# Shaping a minibinder for an abasic site processing protein

A cysteine right next to the start of the chain marks our site. It belongs to our target, an abasic site processing protein from Cytophagales, and in this family it bonds covalently to DNA that has lost a base.

Here is the target: MCGRYTLVKSAKEVSERFGVEVGKAYQPRYNAAPTQLMPVITADAPQGLSWFHWGLVPAWSKDKAVSHKLINARAETLEEKASFRNALQRRRCLIPADGFYEWKPLGKKSKVPYRITLLNEELFAFAGLWEEYEDDEGQMVHTFTIITTEANKSLESLHSRMPVILRRDSEREWLKPDASAEELRKLLQPYPASKTRFYTVSSQVNSPATDAPSLIQPAPAADQFGNYTLFG

And here is our starting binder, 84 residues long: QQQQQQIQQLLREFQQQLRELQREFGINFELEQQGNQLTLEIFDEDEEMIFFISIGDPDEFEEQMRAAVRIIREYFEEERRQQQ

Modelled complex:
Amino acid sequence: MCGRYTLVKSAKEVSERFGVEVGKAYQPRYNAAPTQLMPVITADAPQGLSWFHWGLVPAWSKDKAVSHKLINARAETLEEKASFRNALQRRRCLIPADGFYEWKPLGKKSKVPYRITLLNEELFAFAGLWEEYEDDEGQMVHTFTIITTEANKSLESLHSRMPVILRRDSEREWLKPDASAEELRKLLQPYPASKTRFYTVSSQVNSPATDAPSLIQPAPAADQFGNYTLFG
Amino acid sequence: QQQQQQIQQLLREFQQQLRELQREFGINFELEQQGNQLTLEIFDEDEEMIFFISIGDPDEFEEQMRAAVRIIREYFEEERRQQQ
């Protein structure tokens, strides 16, 4: 499922696409992974990027014996889940991206990585939720989760789920402070299959420590063991 | 040396508990050890990653493992109730 994504467009392209200021800290990310600090756009600071950790920590869970991070949140149950219902009402965000990775199973132990994009590899935003809490040292920690939905007809061959990619005219509505649950629900639909595409990439993407432009280049289909496949 | 043997026994018991959750809720998990840190990824029945859990203090592994199991169980019990 969506456990890796890309944000590789230039600072200027991000600034123009979302109408936000992009500071000097921005760098392209070719392999964004859980726990990492990534830019988001919130209603609280709509003029720029805010930097939150991927892996939502519910405010009530900070006093548990173990740290747990919620990487994805299913659109179908957000209103009822204790972990998400307050954030759905009050703490929504846009998560800028231009692609994401999925691993297609190929037999019992083999997986082949694919990159998924919109038709022209253009920028888009995932629908997200965020939380904040104060750590033991008094520092505010901000975290986010990516909302998911059923895969569209094109992507279901790779995986049964996909992240919610907001249509451009829905991004403002997603951040609108007084949106009703019904209005928000309507925005969380699968992106049209005809407007998404995918291709195989190098298994070097499997390591979350790798962050290089080569990761987004098309590559022959090979599993995590280096075996090439005819099904590419 | 004795601590490492105790940790391996705790890991086996933890994996047994995770397999029970897997049978009960249809979830999957991947548990990885990197030095003194354990990472646990929990996937739902649609193979969507839900949890990333870090367990990093060997002196508290047992307590942290029990907490992880409880957190996962509560989450998926809540989901099952909402679907009914």

Every structure and binding outcome we discuss is a computational estimate, and none has been measured.

At the outset, the binder's third strand pairs with the target's backbone at K69 and I71. The acidic loop before that strand faces target R74 and R161, while the binder's second helix runs from target A65 to R85. We compare each mutant with the working design, the best one so far.

## M49->H

M49->H scores level with the starting design, so we keep methionine. In the binder's loop, either side chain lies against target P34 and I71, and the backbone hydrogen bond to target N72 survives. Histidine seems to do the same job despite its more polar ring.

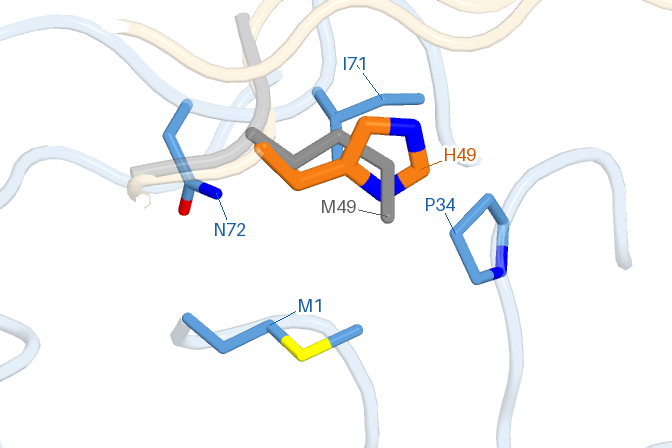
M49->H beside target M1, P34, I71 and N72, with the old side chain gray, the new one orange and target residues blue. The close-ups each come from a single predicted structure, whose polar contacts are dashed; the discussion ignores those that don't recur across predictions.

## F52->L

F52->L comes out ahead in the prediction and becomes the working design. On the third strand, phenylalanine touches target T35, K69 and I71. Leucine keeps the I71 contact and the backbone pairing with K69. A smaller hydrophobic group may let the strand settle more comfortably, though contacts also change elsewhere and the cause is uncertain.

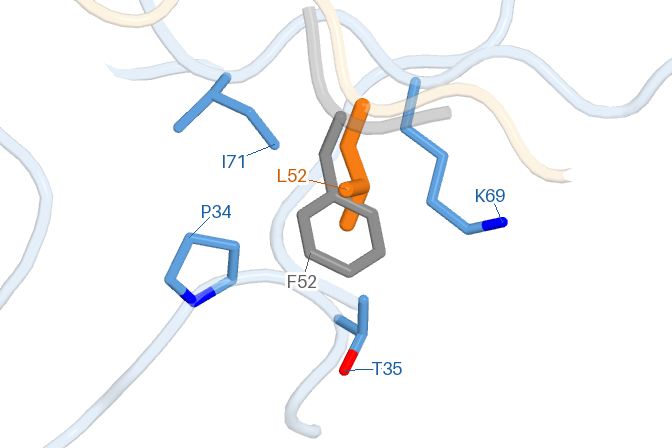
F52->L with target P34, T35, K69 and I71.

## A68->I

A68->I scores far below the working design, and we drop it. This alanine in the second helix only grazes target V66. With isoleucine, the binder cannot be placed reliably at all. Perhaps the bulkier, branched side chain crowds the interface or the binder's own core.

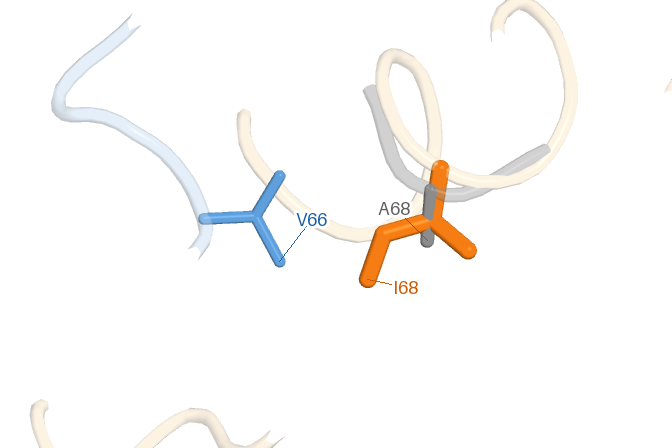
A68->I near target V66, with the mutant overlaid on the earlier design's pose.

## E79->W

E79->W comes out far behind, so glutamate stays. From the second helix, it touches target T77 and forms a salt bridge with target K81. Tryptophan gives up both and leans on target R74 instead. A large neutral ring appears to be a poor substitute for an acid among these positive charges.

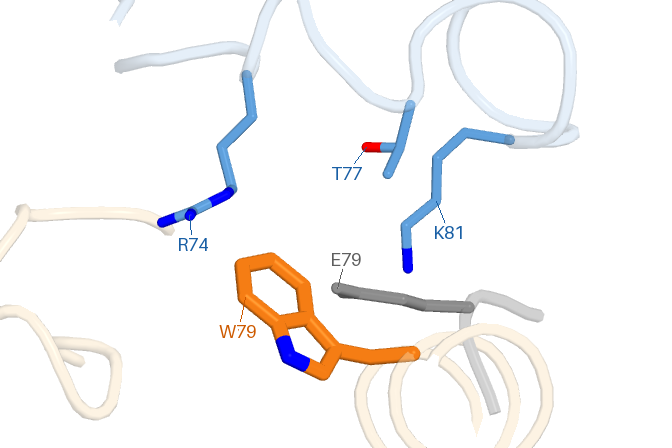
E79->W among target R74, T77 and K81.

## E48->L

With E48->L, the prediction is essentially unchanged, and we retain glutamate. This loop residue makes salt bridges with target R74 and R161 and a hydrogen bond to target T148. Leucine can make none of these, but nestles against target C2, N72, T148 and R161. Close nonpolar contact may compensate for the missing charge.

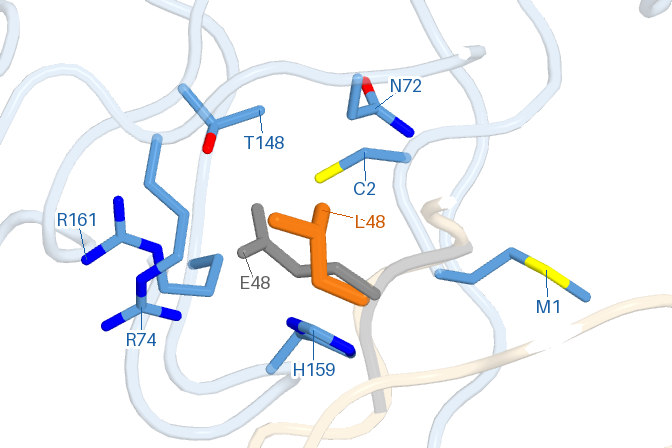
E48->L surrounded by target M1, C2, N72, R74, T148, H159 and R161.

## F43->N

F43->N scores far below the working design and is discarded. The phenylalanine, on the second strand, rests against target M1, which asparagine hardly reaches. The binder shifts, its D44 loses a salt bridge to target R74, and its D46 leaves target H159 and R161. The ring probably helps hold the neighbouring acidic loop in position.

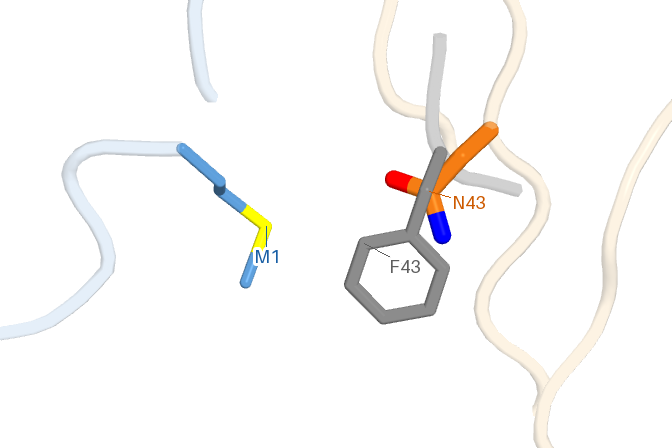
F43->N next to target M1.

## L52->N

L52->N comes out behind, so leucine remains. Asparagine preserves both the backbone pairing with target K69 and the contact with target I71, so these contacts do not explain the decline. Plausibly, a polar amide suits the isoleucine's greasy surface less well than leucine does.

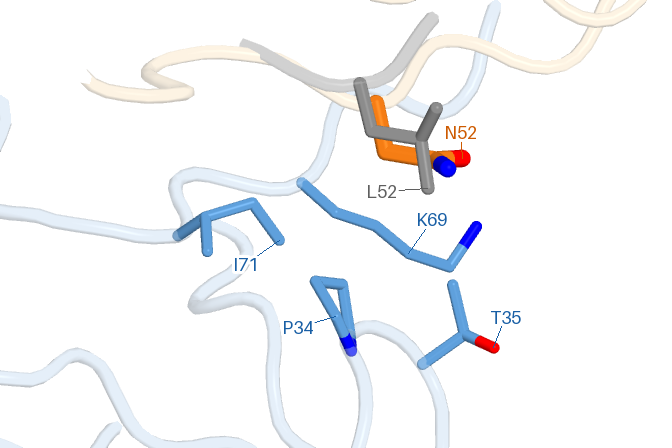
L52->N with target P34, T35, K69 and I71.

## D46->S

D46->S scores below the working design, and we keep aspartate. Serine in this loop position still touches target R161 and makes the backbone hydrogen bond to target H159. What it lacks is the salt bridge to target R74, which suggests that the negative charge is useful here.

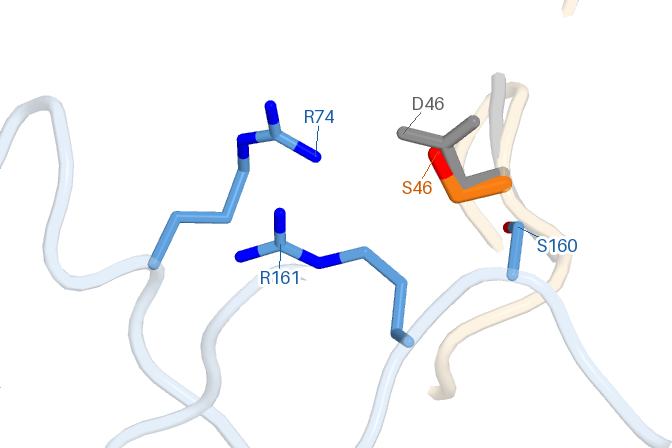
D46->S near target R74, S160 and R161.

## R70->S

R70->S makes no appreciable difference to the prediction and is not carried forward. The arginine reaches from the second helix to form a salt bridge with target D63, whereas serine has no lasting contact with the target. That bridge, absent from the starting design, appears dispensable.

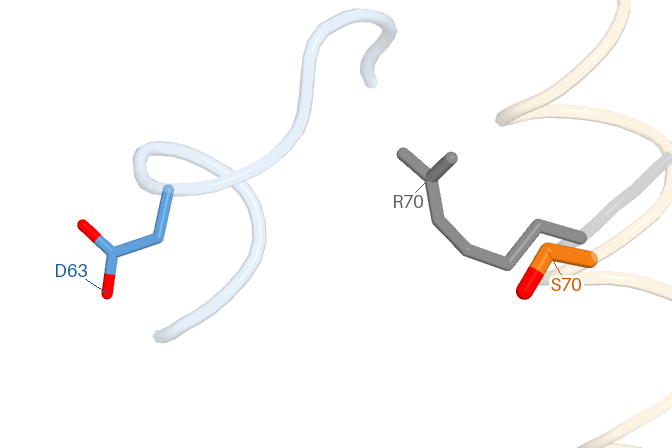
R70->S opposite target D63.

## Q82->I

Q82->I scores above the working design and takes its place, with L52 retained. Near the end of the second helix, glutamine touches only target E80. Isoleucine contacts target T77, E80 and K81. Even polar and charged residues have hydrocarbon portions, and covering those is a likely source of the gain.

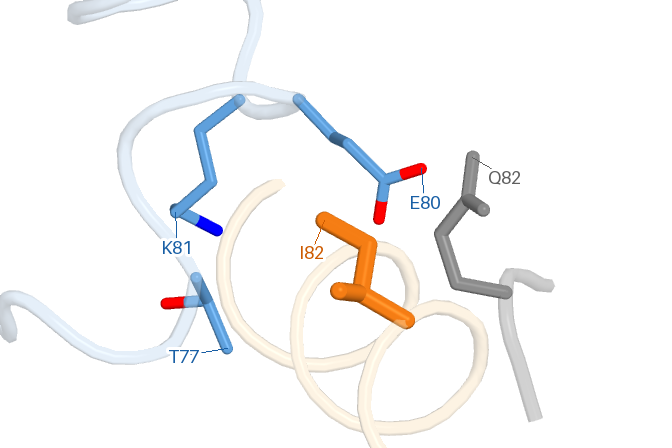
Q82->I against target T77, E80 and K81.

## E78->G

E78->G comes out behind in the prediction, so we leave it aside. This helical glutamate lies along target K81, forms a salt bridge with it, and hydrogen-bonds to the backbone of target A82. Glycine leaves only a faint contact with K81. Losing those interactions probably hurts, and glycine may also loosen the helix.

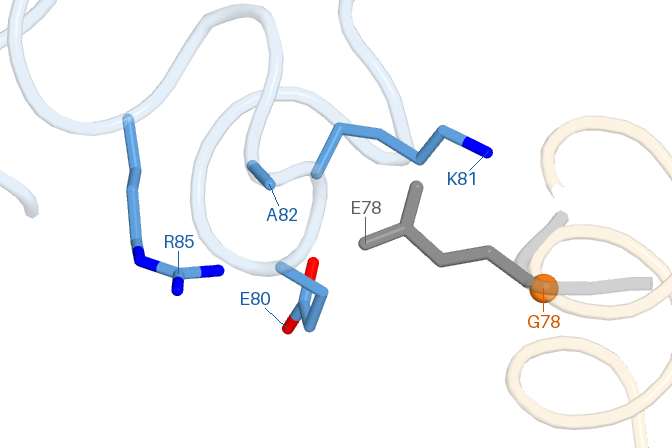
E78->G with target E80, K81, A82 and R85.

## Q64->A

Q64->A ties, more or less, with the working design, which keeps its glutamine. Early in the second helix, that side chain touches target V66 and hydrogen-bonds to the backbone of target A65. Alanine simply touches A65, and binder E60 gains contact there too. The hydrogen bond seems to add little.

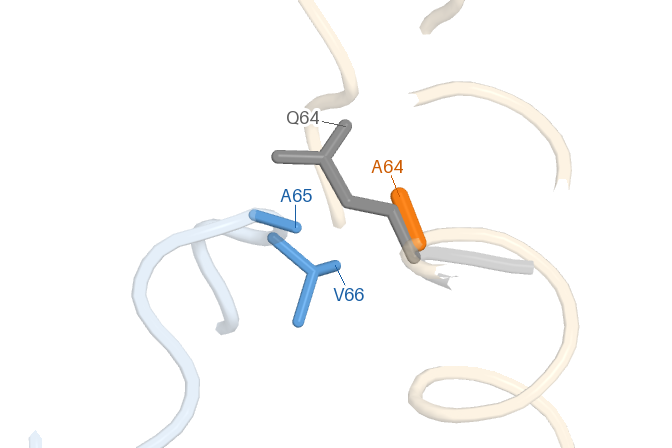
Q64->A beside target A65 and V66.

## Y75->K

Y75->K scores far below the working design, and tyrosine stays. From the second helix, it fits against target L70, K81 and F84, with a backbone hydrogen bond to K81. Lysine trades these for contact with target H68 and a hydrogen bond to target S83, while binder E78 loses its salt bridge. A flexible, charged chain apparently cannot replace a ring in this largely hydrophobic spot.

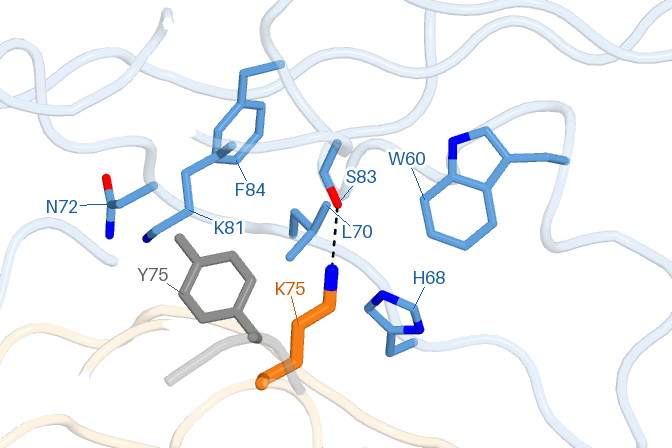
Y75->K among target W60, H68, L70, N72, K81, S83 and F84.

## E78->Y

E78->Y comes out far behind and is not adopted. Tyrosine touches target E80 and K81 but, like glycine, lacks glutamate's salt bridge and its hydrogen bond to target A82. Binder Y75 also loses contact with target L70 and F84. Disturbing that neighbour may be why added bulk costs more than removing the side chain.

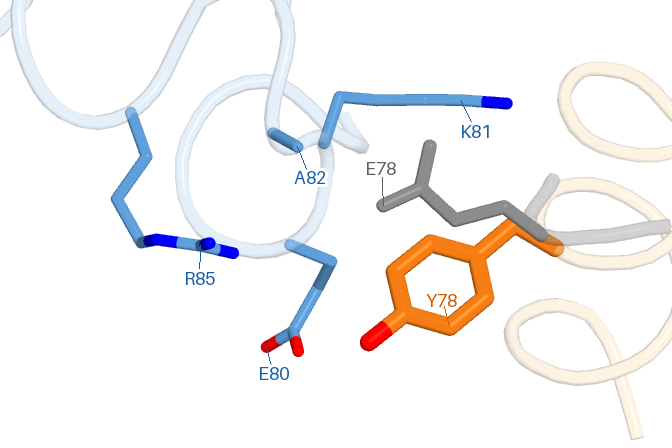
E78->Y with target E80, K81, A82 and R85.

## E48->M

E48->M scores on a par with the working design, so glutamate remains. Methionine gives up the salt bridges and the hydrogen bond, yet lies against target N72, R74, T148 and R161. Together with the leucine mutant, this suggests that a nonpolar side chain filling the space serves about as well as the acid.

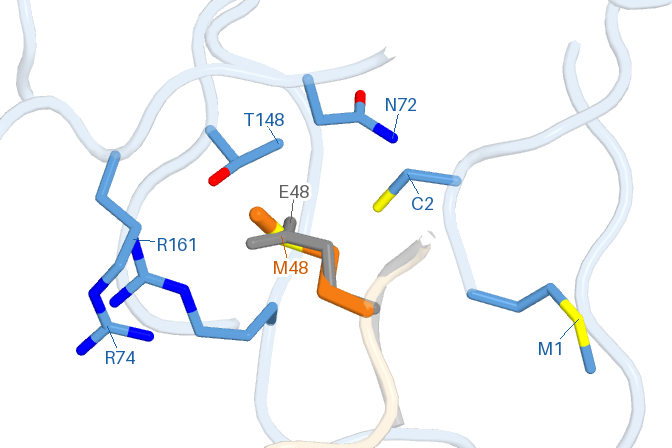
E48->M surrounded by target M1, C2, N72, R74, T148 and R161.

## What this target wants

The best design carries F52->L and Q82->I. It scores far above the start, and its interface is predicted with confidence.

Here is its sequence: QQQQQQIQQLLREFQQQLRELQREFGINFELEQQGNQLTLEIFDEDEEMIFLISIGDPDEFEEQMRAAVRIIREYFEEERRIQQ

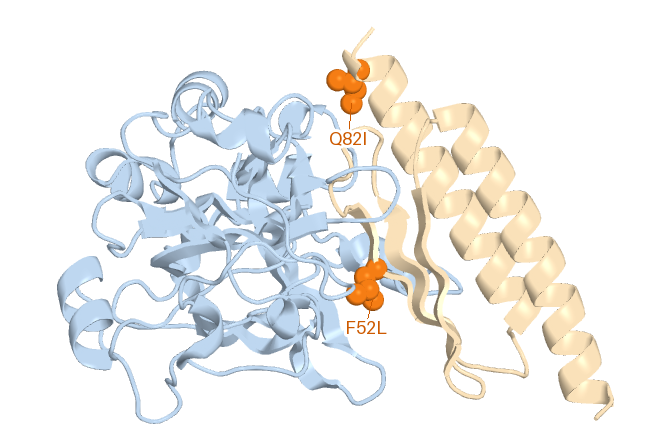
The final complex, with the target pale blue, the binder pale orange and the side chains that differ from the start as orange spheres.

The predictions favor a binder whose strand pairs with target K69 and I71, supported by well-fitted hydrophobic side chains. On the binder, that means leucine at 52 rather than phenylalanine or asparagine, and isoleucine at 82 across target T77, E80 and K81. It also means keeping binder F43 against target M1, and binder Y75 against target L70 and F84.

They also favor acids at binder positions 46, 78 and 79, facing target R74 and K81. Not every salt bridge matters equally: binder position 48 accepts leucine or methionine, and position 70 accepts serine. Binder positions 49 and 64 likewise tolerate the substitutions tried.

For predicted binding, the things to avoid on the binder are polar replacements at 43, 52 and 75, loss of those three acids, large rings at 78 or 79, and extra bulk in place of the small alanine at 68.